Researcher: A tryptophan in a loop stands out at this site on the target, glycerol-3-phosphate cytidylyltransferase. The binder is an antibody Fv.

Target: MKKVITYGTFDLLHKGHVRLLKRAKALGDHLTVCLSSDEFNAEKGKKAYTSYEDRKYILEAIKYVDEVIPETNWDQKIHDVQDRDIDVFVMGDDWKGKFDFLKDYCEVVYLPRTEGISTTKIKEDLGLTDTEDWKA

Starting design: VH: EVQLVESGGGLVQPGGSLRLSCAASGFTYKSYALHWVRQAPGKGLEWVAVVGPTRTSTNYADSVKGRFTISADTSKNTAYLQMNSLRAEDTAVYYCSRGPPRSILSLHYWGQGTLVTVSS VL: DIQMTQSPSSLSASVGDRVTITCRASQDIYMLLAWYQQKPGKAPKLLIYSSSKLDSGVPSRFSGSRSGTDFTLTISSLQPEDFATYYCQQFPFNSFWATFGQGTKVEIK

The two are predicted to dock like this:
């Protein structure tokens, strides 16, 4: 069984998120999504529009997602990859190169974004652009 | 108990070569990133190079790229810094260092350093 | 490339004083900054990692904080053993490299 992991906030889920999850799942047989907690987002200077529990509930309904676990700190990625026997680590290519330290443990893949959609653009279109915590 | 012991420092002429060793012991895990950090006399700390936990990934400061090569022998828990084409500005105390197990957020363990002097 | 600008380069203080040292990153590094203490002839010692988390065995008079790209090390009540040079270090989460600030020497007044 080939195990895949990805990380993110997944706030205001849109088709770009779903495409990323689909493409991540296609790299293996089992997809774990490590979902940023509200506390960890605050440490990053980020505030999601929806709570961790709501974002988890929505993600667990996505057919490509097999497991959701919390992301609570910057140190957990090596632990997650090793303890779960992860074969492929996946992120969007906005992060290209930034997780290459994981190449010692598993394959690292960066996937291109879906053009024309982002949580930031959705917030702008709805008049919700006064928060700086959209950036990751 | 974690210990890092640097060796191989000494006096060398400009253009010469020197090989530093960092012997590590006392870890509960076998794979850590090992770093070299140097400090010229009276100056601040300068990061030099790293070899990753499985000893396949490396990176270098621009000031040494192309001249220095970091490597490691996982069977000996030892990292090496091969220094070629040495210059006077490479004169420094060279420290090896590592972080906690499975972490990239700090350099918690340090050796005592080994002095490299590049002078005619 | 990320530049770390540390200030002041030196300061003089008395035992019991509150001492503040700052470090500014040239771009966003999140909370990925560590603080080190170094005494003459000794290897550096880690004080704080992830901008605000105390390393094991470090006295509670040391604290760290972050505001955007500005990072602060505070010694709430300076002790005689705190005379040293302090360095910040950014630790980007990509590819195992680091940049140190220039250092701040803390001297007895």
């Amino acid at each position: 069984m080939k195990k895949v992991i990805t990380y993110g906030t997944f706030d205001l889920l849109h088709k770009g998120h779903v495409r990323l999850l689909k493409r991540a799942k296609a790299l293996g047989d089992h997809l774990t999504v490590c979902l940023s907690s509200d506390e960890f987002n605050a440490e990053k200077g980020k505030k999601a529009y929806t709570s961790y529990e709501d974002r988890k509930y929505i993600l667990e309904a996505i057919k490509y997602v097999d497991e959701v676990i919390p992301e609570t700190n910057w140190d957990q990625k090596i632990h997650d990859v090793q303890d779960r026997d992860i074969d492929v680590f996946v992120m969007g290519d906005d992060w290209k190169g930034k997780f290459d330290f994981l190449k010692d443990y598993c394959e690292v893949v960066y996937l291109p974004r879906t053009e024309g959609i982002s949580t930031t653009k959705i917030k702008e279109d709805l008049g919700l652009t006064d928060t700086e915590d959209w950036k990751a | 108990e974690v210990q890092l012991v640097e060796s191989g420092g000494g006096l060398v002429q400009p253009g010469g070569s020197l090989r530093l060793s960092c012997a590590a012991s006392g870890f509960t895990y076998k794979s850590y990133a090992l770093h070299w950090v140097r400090q010229a006399p009276g100056k601040g700390l300068e990061w030099v190079a790293v070899v990753g936990p499985t000893r396949t990934s490396t990176n270098y400061a621009d000031s040494v790229k192309g001249r220095f090569t970091i490597s490691a022998d996982t069977s000996k828990n030892t990292a090496y810094l091969q220094m070629n084409s040495l210059r006077a500005e490479d004169t420094a105390v060279y420290y090896c260092s590592r972080g906690p197990p499975r972490s990239i957020l700090s350099l918690h363990y340090w050796g005592q350093g080994t002095l490299v002097t590049v002078s005619s | 490339d990320i530049q770390m600008t540390q200030s002041p380069s030196s300061l003089s203080a008395s035992v019991g004083d509150r001492v503040t040292i700052t470090c500014r990153a040239s771009q966003d590094i999140y909370m990925l900054l560590a603080w080190y203490q170094q005494k003459p002839g000794k290897a550096p010692k880690l004080l704080i990692y992830s901008s605000s988390k105390l390393d094991s065995g470090v006295p509670s008079r040391f604290s760290g904080s972050r505001s955007g790209t500005d990072f602060t090390l505070t010694i709430s009540s300076l002790q005689p053993e705190d005379f040293a040079t302090y360095y910040c270090q950014q630790f980007p989460f990509n590819s195992f490299w680091a940049t140190f600030g220039q250092g701040t020497k803390v001297e007895i007044k």

How do they meet?

Modeller: That tryptophan, Trp74, lies against the light chain and CDR-H3, while CDR-H2 meets Asp104 on a helix. H: and L: mark the antibody's heavy and light chains, each numbered sequentially, and unprefixed residues are the target's. All structures and binding effects here are computed, with no experiment to confirm them.

Researcher: What does H:S31N + H:S57Y + L:N94S do?

Modeller: Predicted binding is stronger, making this the best design so far. In CDR-H2, H:Ser57 hydrogen-bonds to Asp104; H:Tyr57 bonds to it through the backbone and adds packing against Asp100 and Phe101. Position H:31 in CDR-H1 has no steady contact either way, and L:94 in CDR-L3 still touches Lys98. The ring is a plausible cause, but the mutations arrive together.

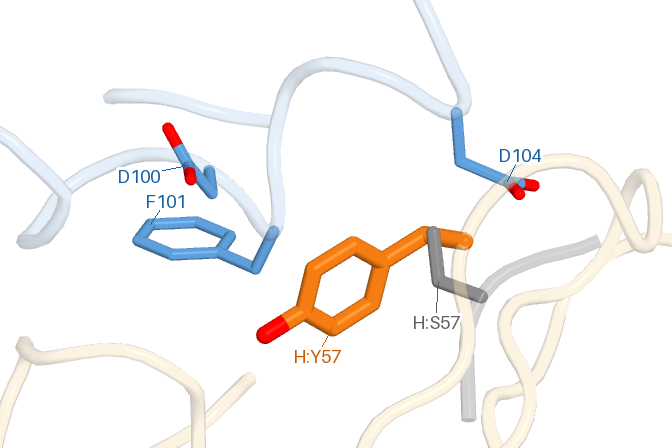
H:S57Y with Asp100, Phe101 and Asp104, showing the old side chain in gray, the new in orange and the target's residues in blue. Each close-up shows one of several predicted models, with close polar atoms joined by dashes; the description keeps to bonds found in a majority of the models.

Researcher: And adding H:T56K?

Modeller: It ranks better and is carried forward. Like the threonine, this CDR-H2 lysine packs against Asp104 and bonds to it through the backbone. The unchanged contacts don't explain the gain, though positive charge may suit this acidic neighborhood.

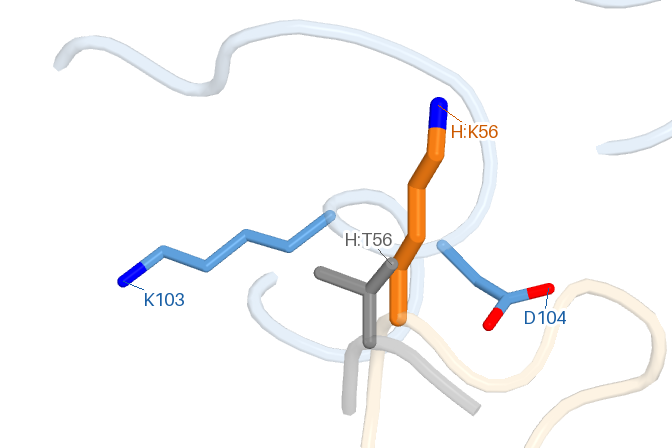
H:T56K with Lys103 and Asp104.

Researcher: How does H:R102W + L:L32D fare?

Modeller: It is a far poorer predicted binder, with no reliable placement on the target. H:Arg102 in CDR-H3 lies along Ile78 and His79, hydrogen-bonds to His79 and Gln82, and forms a salt bridge with Asp83, which tryptophan cannot do. In CDR-L1, a charge replaces the leucine against Trp74. Either could be responsible.

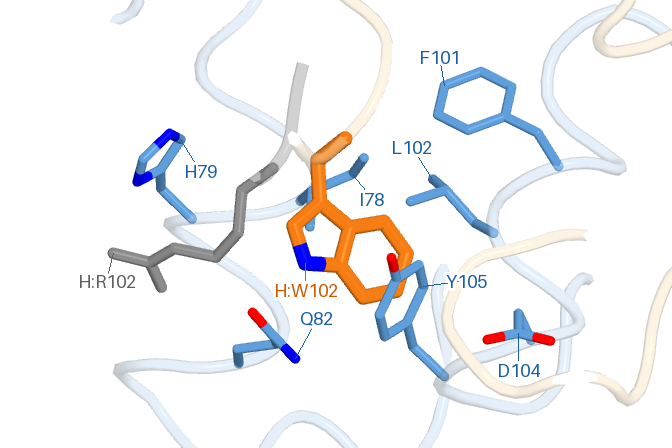
H:R102W, overlaid on the earlier design's pose, with target residues including Ile78, His79 and Gln82.

Researcher: What about H:P53I + L:Y30D?

Modeller: That ranks far worse, and its binding position is uncertain. H:Pro53 rests on Tyr105 and may shape CDR-H2. L:Tyr30 in CDR-L1 covers Lys44, Trp74 and Trp95, a surface that a small, charged aspartate probably fits poorly.

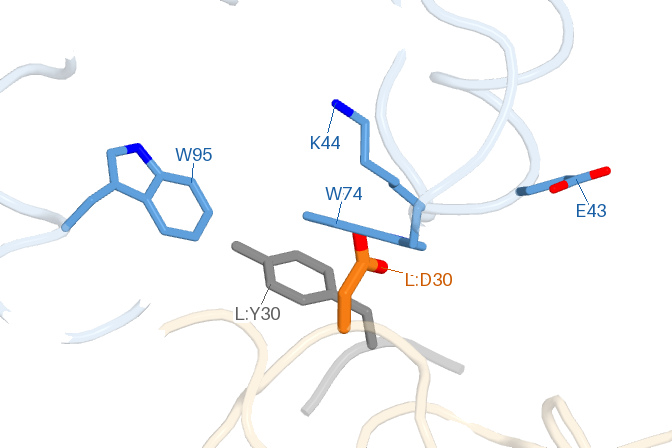
L:Y30D, overlaid on the earlier design's pose, with Glu43, Lys44, Trp74 and Trp95.

Researcher: Take H:Y57S + H:R102Y.

Modeller: Predicted binding is much weaker, with no dependable structure of the complex. The candidate gives up both the ring against Phe101 and the charge paired with Asp83, and their effects can't be separated here.

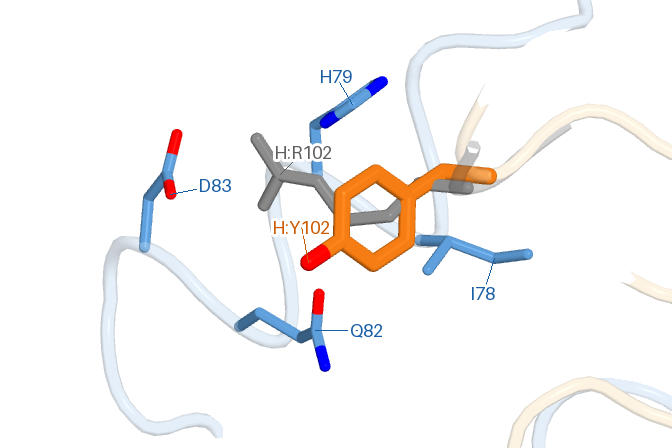
H:R102Y with Ile78, His79, Gln82 and Asp83.

Researcher: Where does H:S103D + L:Y30M land?

Modeller: It ranks far worse and finds no convincing pose. H:Ser103 in CDR-H3 hydrogen-bonds to Asp75, which another aspartate would probably repel. Methionine at L:30 also lacks the flat ring that meets the target's tryptophans.

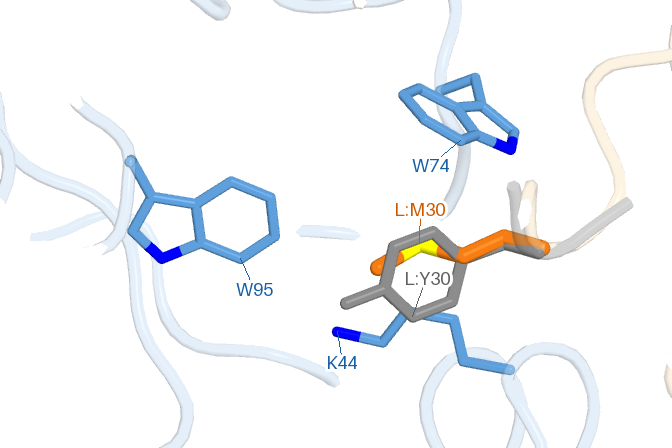
L:Y30M with Lys44, Trp74 and Trp95.

Researcher: What happens with H:Y57L alone?

Modeller: It is expected to be a much weaker binder. Leucine keeps Phe101 and the backbone bond to Asp104, but touches Lys103 instead of Asp100. Elsewhere some packing appears, while H:Arg102 loses its backbone bond to His79 and L:Tyr30 leaves Lys44. Hydrophobicity alone seems not to replace the tyrosine.

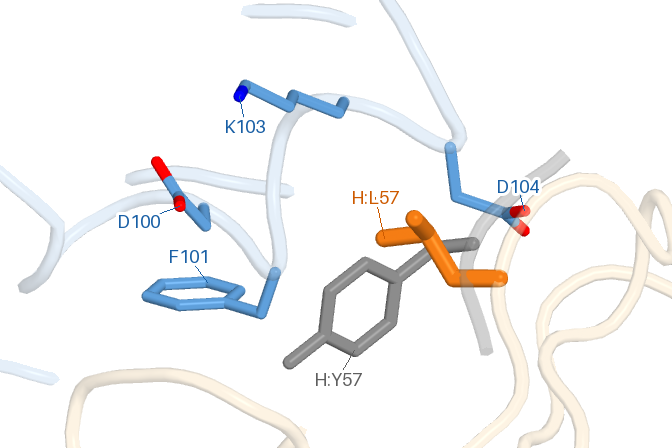
H:Y57L with Asp100, Phe101, Lys103 and Asp104.

Researcher: And H:S103H?

Modeller: That is predicted to be severely damaging, and the antibody can't be placed with confidence. I infer that the serine's bond to Asp75 depends on a small hydroxyl-bearing side chain, with little room for a ring.

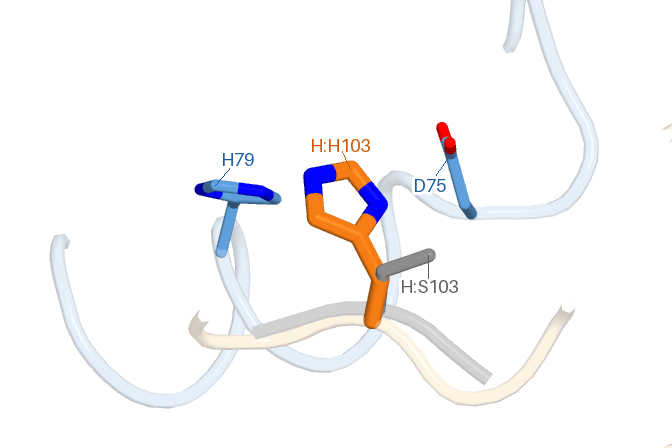
H:S103H with Asp75 and His79.

Researcher: How about H:T54A + L:Y30W + L:M31F?

Modeller: This is a far poorer predicted binder. In CDR-H2, alanine loses the threonine's side-chain hydrogen bonding to Asp104 but keeps the backbone bond. L:Trp30 reaches the same residues as the tyrosine. Next to it, phenylalanine keeps the methionine's contacts with Glu43 and Trp74 but trades Lys44 for Phe40. Lost bonding or crowding in CDR-L1 could each contribute.

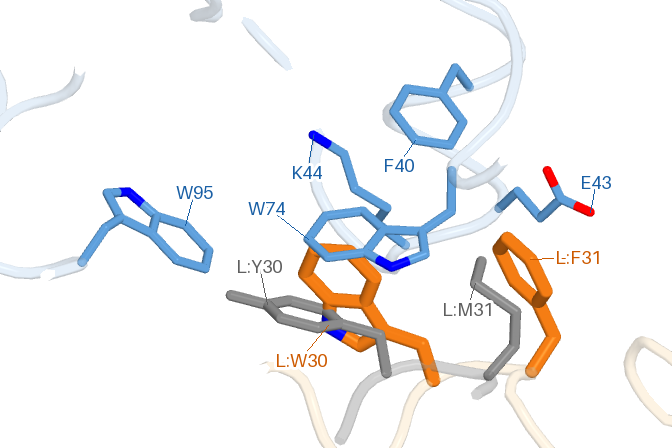
L:M31F and L:Y30W with Phe40, Glu43, Lys44, Trp74 and Trp95.

Researcher: What comes of H:P101L + L:L32I?

Modeller: Predicted binding is weaker. Position H:101 in CDR-H3 only grazes His79 either way, and L:Ile32 still meets Trp74. H:Arg102 even adds packing on Gln82, and L:Met31 on Phe40, so the contacts leave the drop unexplained.

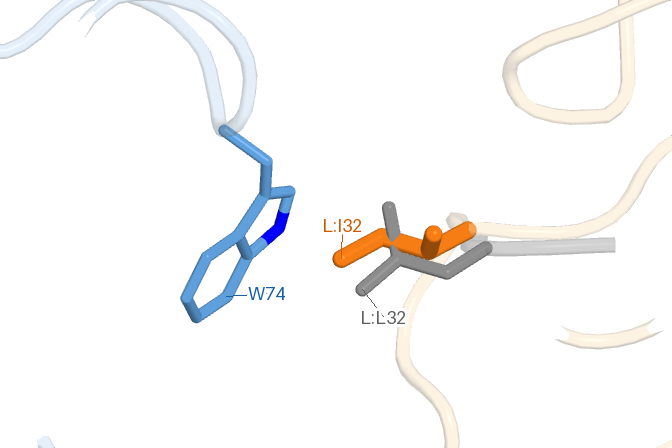
L:L32I with Trp74.

Researcher: What does H:A33F + H:T54K give?

Modeller: The pair is predicted to be advantageous, and becomes the best design so far. H:Ala33 in CDR-H1 makes no steady contact, whereas phenylalanine reaches Ile78, Phe101 and Tyr105, apparently filling a hydrophobic gap. H:Lys54 gives up the threonine's side-chain bonds, keeps the backbone bond to Asp104 and adds packing on Tyr105. H:Leu105 also regains contact with Trp74. Neither mutation can take sole credit.

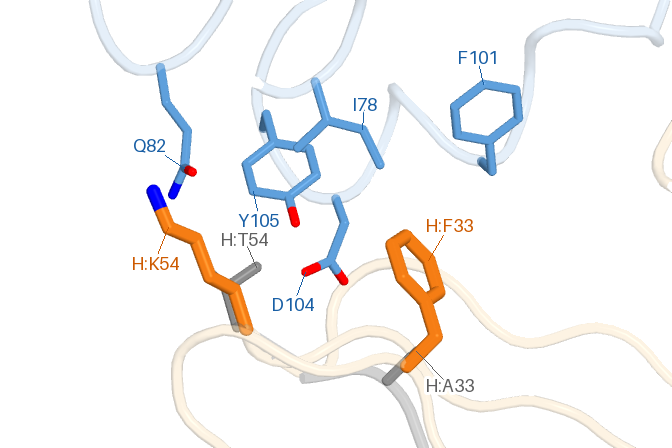
H:T54K and H:A33F with Ile78, Gln82, Phe101, Asp104 and Tyr105.

Researcher: On that design, what about H:Y57S alone?

Modeller: It ranks worse. Serine hydrogen-bonds to Asp104 and the backbones of Asp100 and Phe101, but packs only against Phe101. H:Phe33 loses Ile78, H:Lys54 loses Tyr105, and H:Arg102 loses its backbone bond to His79. As with leucine, this suggests the ring helps seat the wider interface.

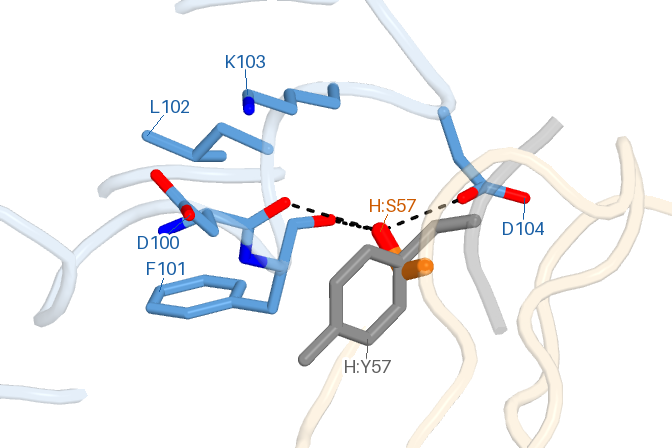
H:Y57S with Asp100, Phe101, Leu102, Lys103 and Asp104.

Researcher: And H:G52N + H:R55T + H:L105A?

Modeller: Expect a much weaker binder, with no trustworthy pose. In CDR-H2, H:Gly52 brushes Asp104 and H:Arg55 bonds to it through the backbone, so the mutations add bulk and remove positive charge near that acid. In CDR-H3, alanine shortens the leucine lying on Trp74 and Asp75. Any of these might matter.

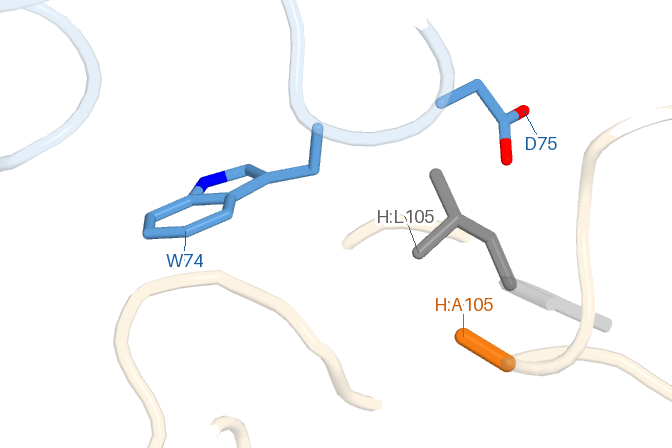
H:L105A, overlaid on the earlier design's pose, with Trp74 and Asp75.

Researcher: What is the effect of H:R102G?

Modeller: Predicted binding is weaker. Glycine only skims Asp75, Ile78 and His79, the arginine's hydrogen bonds and salt bridge disappear, and H:Ile104 loses its backbone bond to Asp75. The arginine's reach and charge both appear useful, though glycine may also loosen the loop.

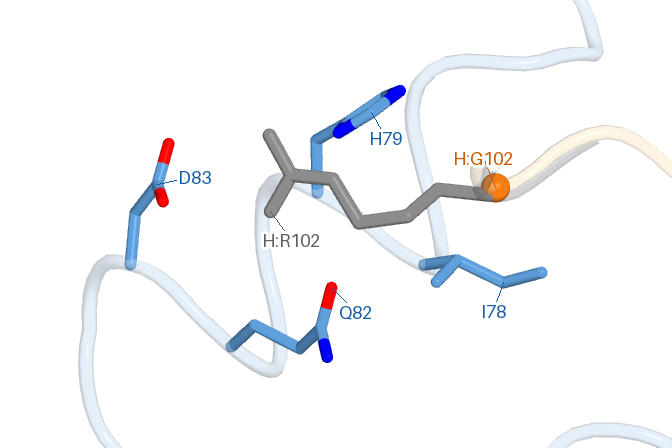
H:R102G with Ile78, His79, Gln82 and Asp83.

Researcher: How does H:R102E + H:L105F + L:F93Y compare?

Modeller: It is a poorer predicted binder. Glutamate loses the arginine's bonds and hardly meets Asp75 and His79, perhaps because nearby acids repel it. H:Phe105 keeps the leucine's partners. In CDR-L3, L:Tyr93 retains the phenylalanine's packing on Trp74, Trp95, Lys98 and Phe99, adding Phe101. The charge reversal is a likely cause, but isn't isolated.

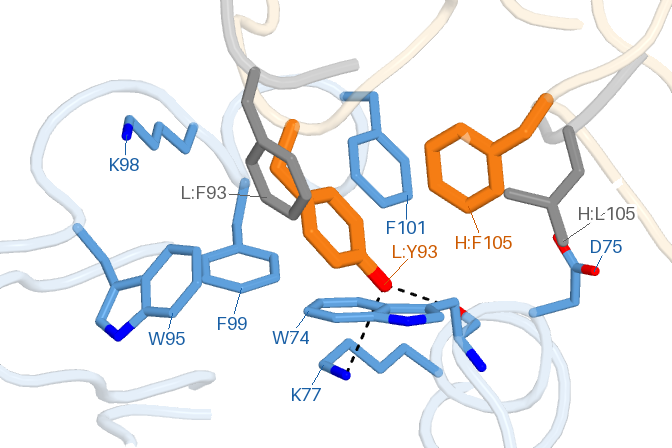
L:F93Y and H:L105F with Trp74, Asp75, Lys77, Trp95, Lys98, Phe99 and Phe101.

Researcher: And L:F93Y by itself?

Modeller: It is predicted to be tolerated, ranking about the same, and isn't kept. Tyrosine gains a hydrogen bond to the Trp74 backbone and contact with Phe101, but leaves Trp95 and Lys98, while H:Ile104 loses its bond to Asp75. These changes seem to cancel, which points to the heavy-chain mutations for the previous candidate's drop.

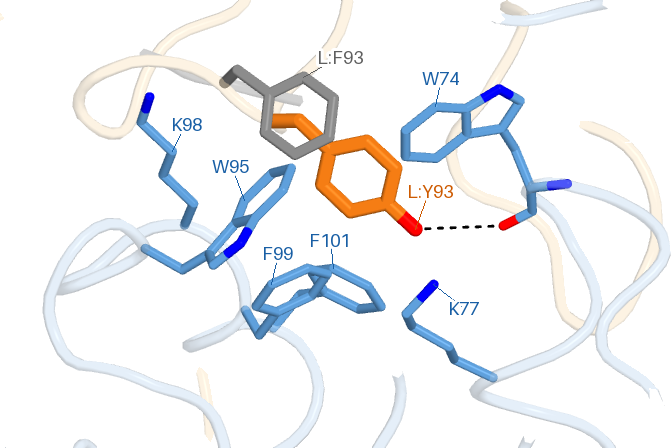
L:F93Y with Trp74, Lys77, Trp95, Lys98, Phe99 and Phe101.

Researcher: Which design is best overall?

Modeller: The one carrying H:S31N + H:A33F + H:T54K + H:T56K + H:S57Y + L:N94S. It ranks far better than the start, and its interface is predicted with confidence.

Final design: VH: EVQLVESGGGLVQPGGSLRLSCAASGFTYKNYFLHWVRQAPGKGLEWVAVVGPKRKYTNYADSVKGRFTISADTSKNTAYLQMNSLRAEDTAVYYCSRGPPRSILSLHYWGQGTLVTVSS VL: DIQMTQSPSSLSASVGDRVTITCRASQDIYMLLAWYQQKPGKAPKLLIYSSSKLDSGVPSRFSGSRSGTDFTLTISSLQPEDFATYYCQQFPFSSFWATFGQGTKVEIK

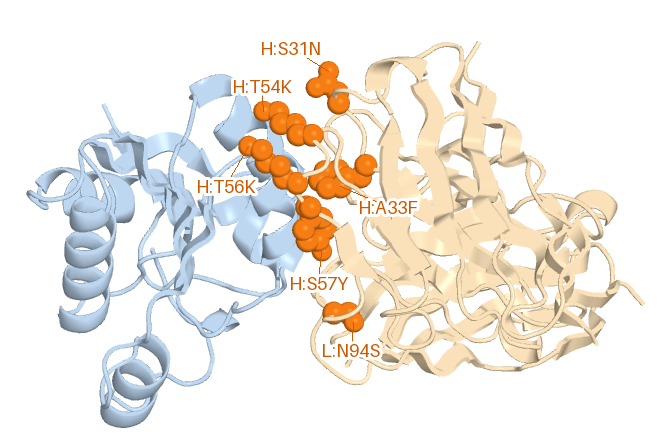
The whole final complex, with the target in pale blue, the binder in pale orange and side chains that differ from the start as orange spheres.

Researcher: So what does this target want from a binder?

Modeller: The predictions favor aromatic packing around Phe101, with tyrosine at H:57 and phenylalanine at H:33, although the latter's gain is shared with H:Lys54. They favor a CDR-H2 that bonds to Asp104 through its backbone and carries positive charge, most clearly lysine at H:56. In CDR-H3, they prefer arginine at H:102 for His79, Gln82 and Asp83, and a small serine at H:103 for Asp75. Trp74 is covered by L:Tyr30, L:Met31, L:Leu32, H:Leu105 and either phenylalanine or tyrosine at L:93.

They disfavor leucine or serine at H:57, histidine at H:103 and removing the arginine at H:102. Acids facing Trp74, Asp75 or Asp83, and bulkier rings in CDR-L1, also look best avoided, though that evidence comes only from combined mutations.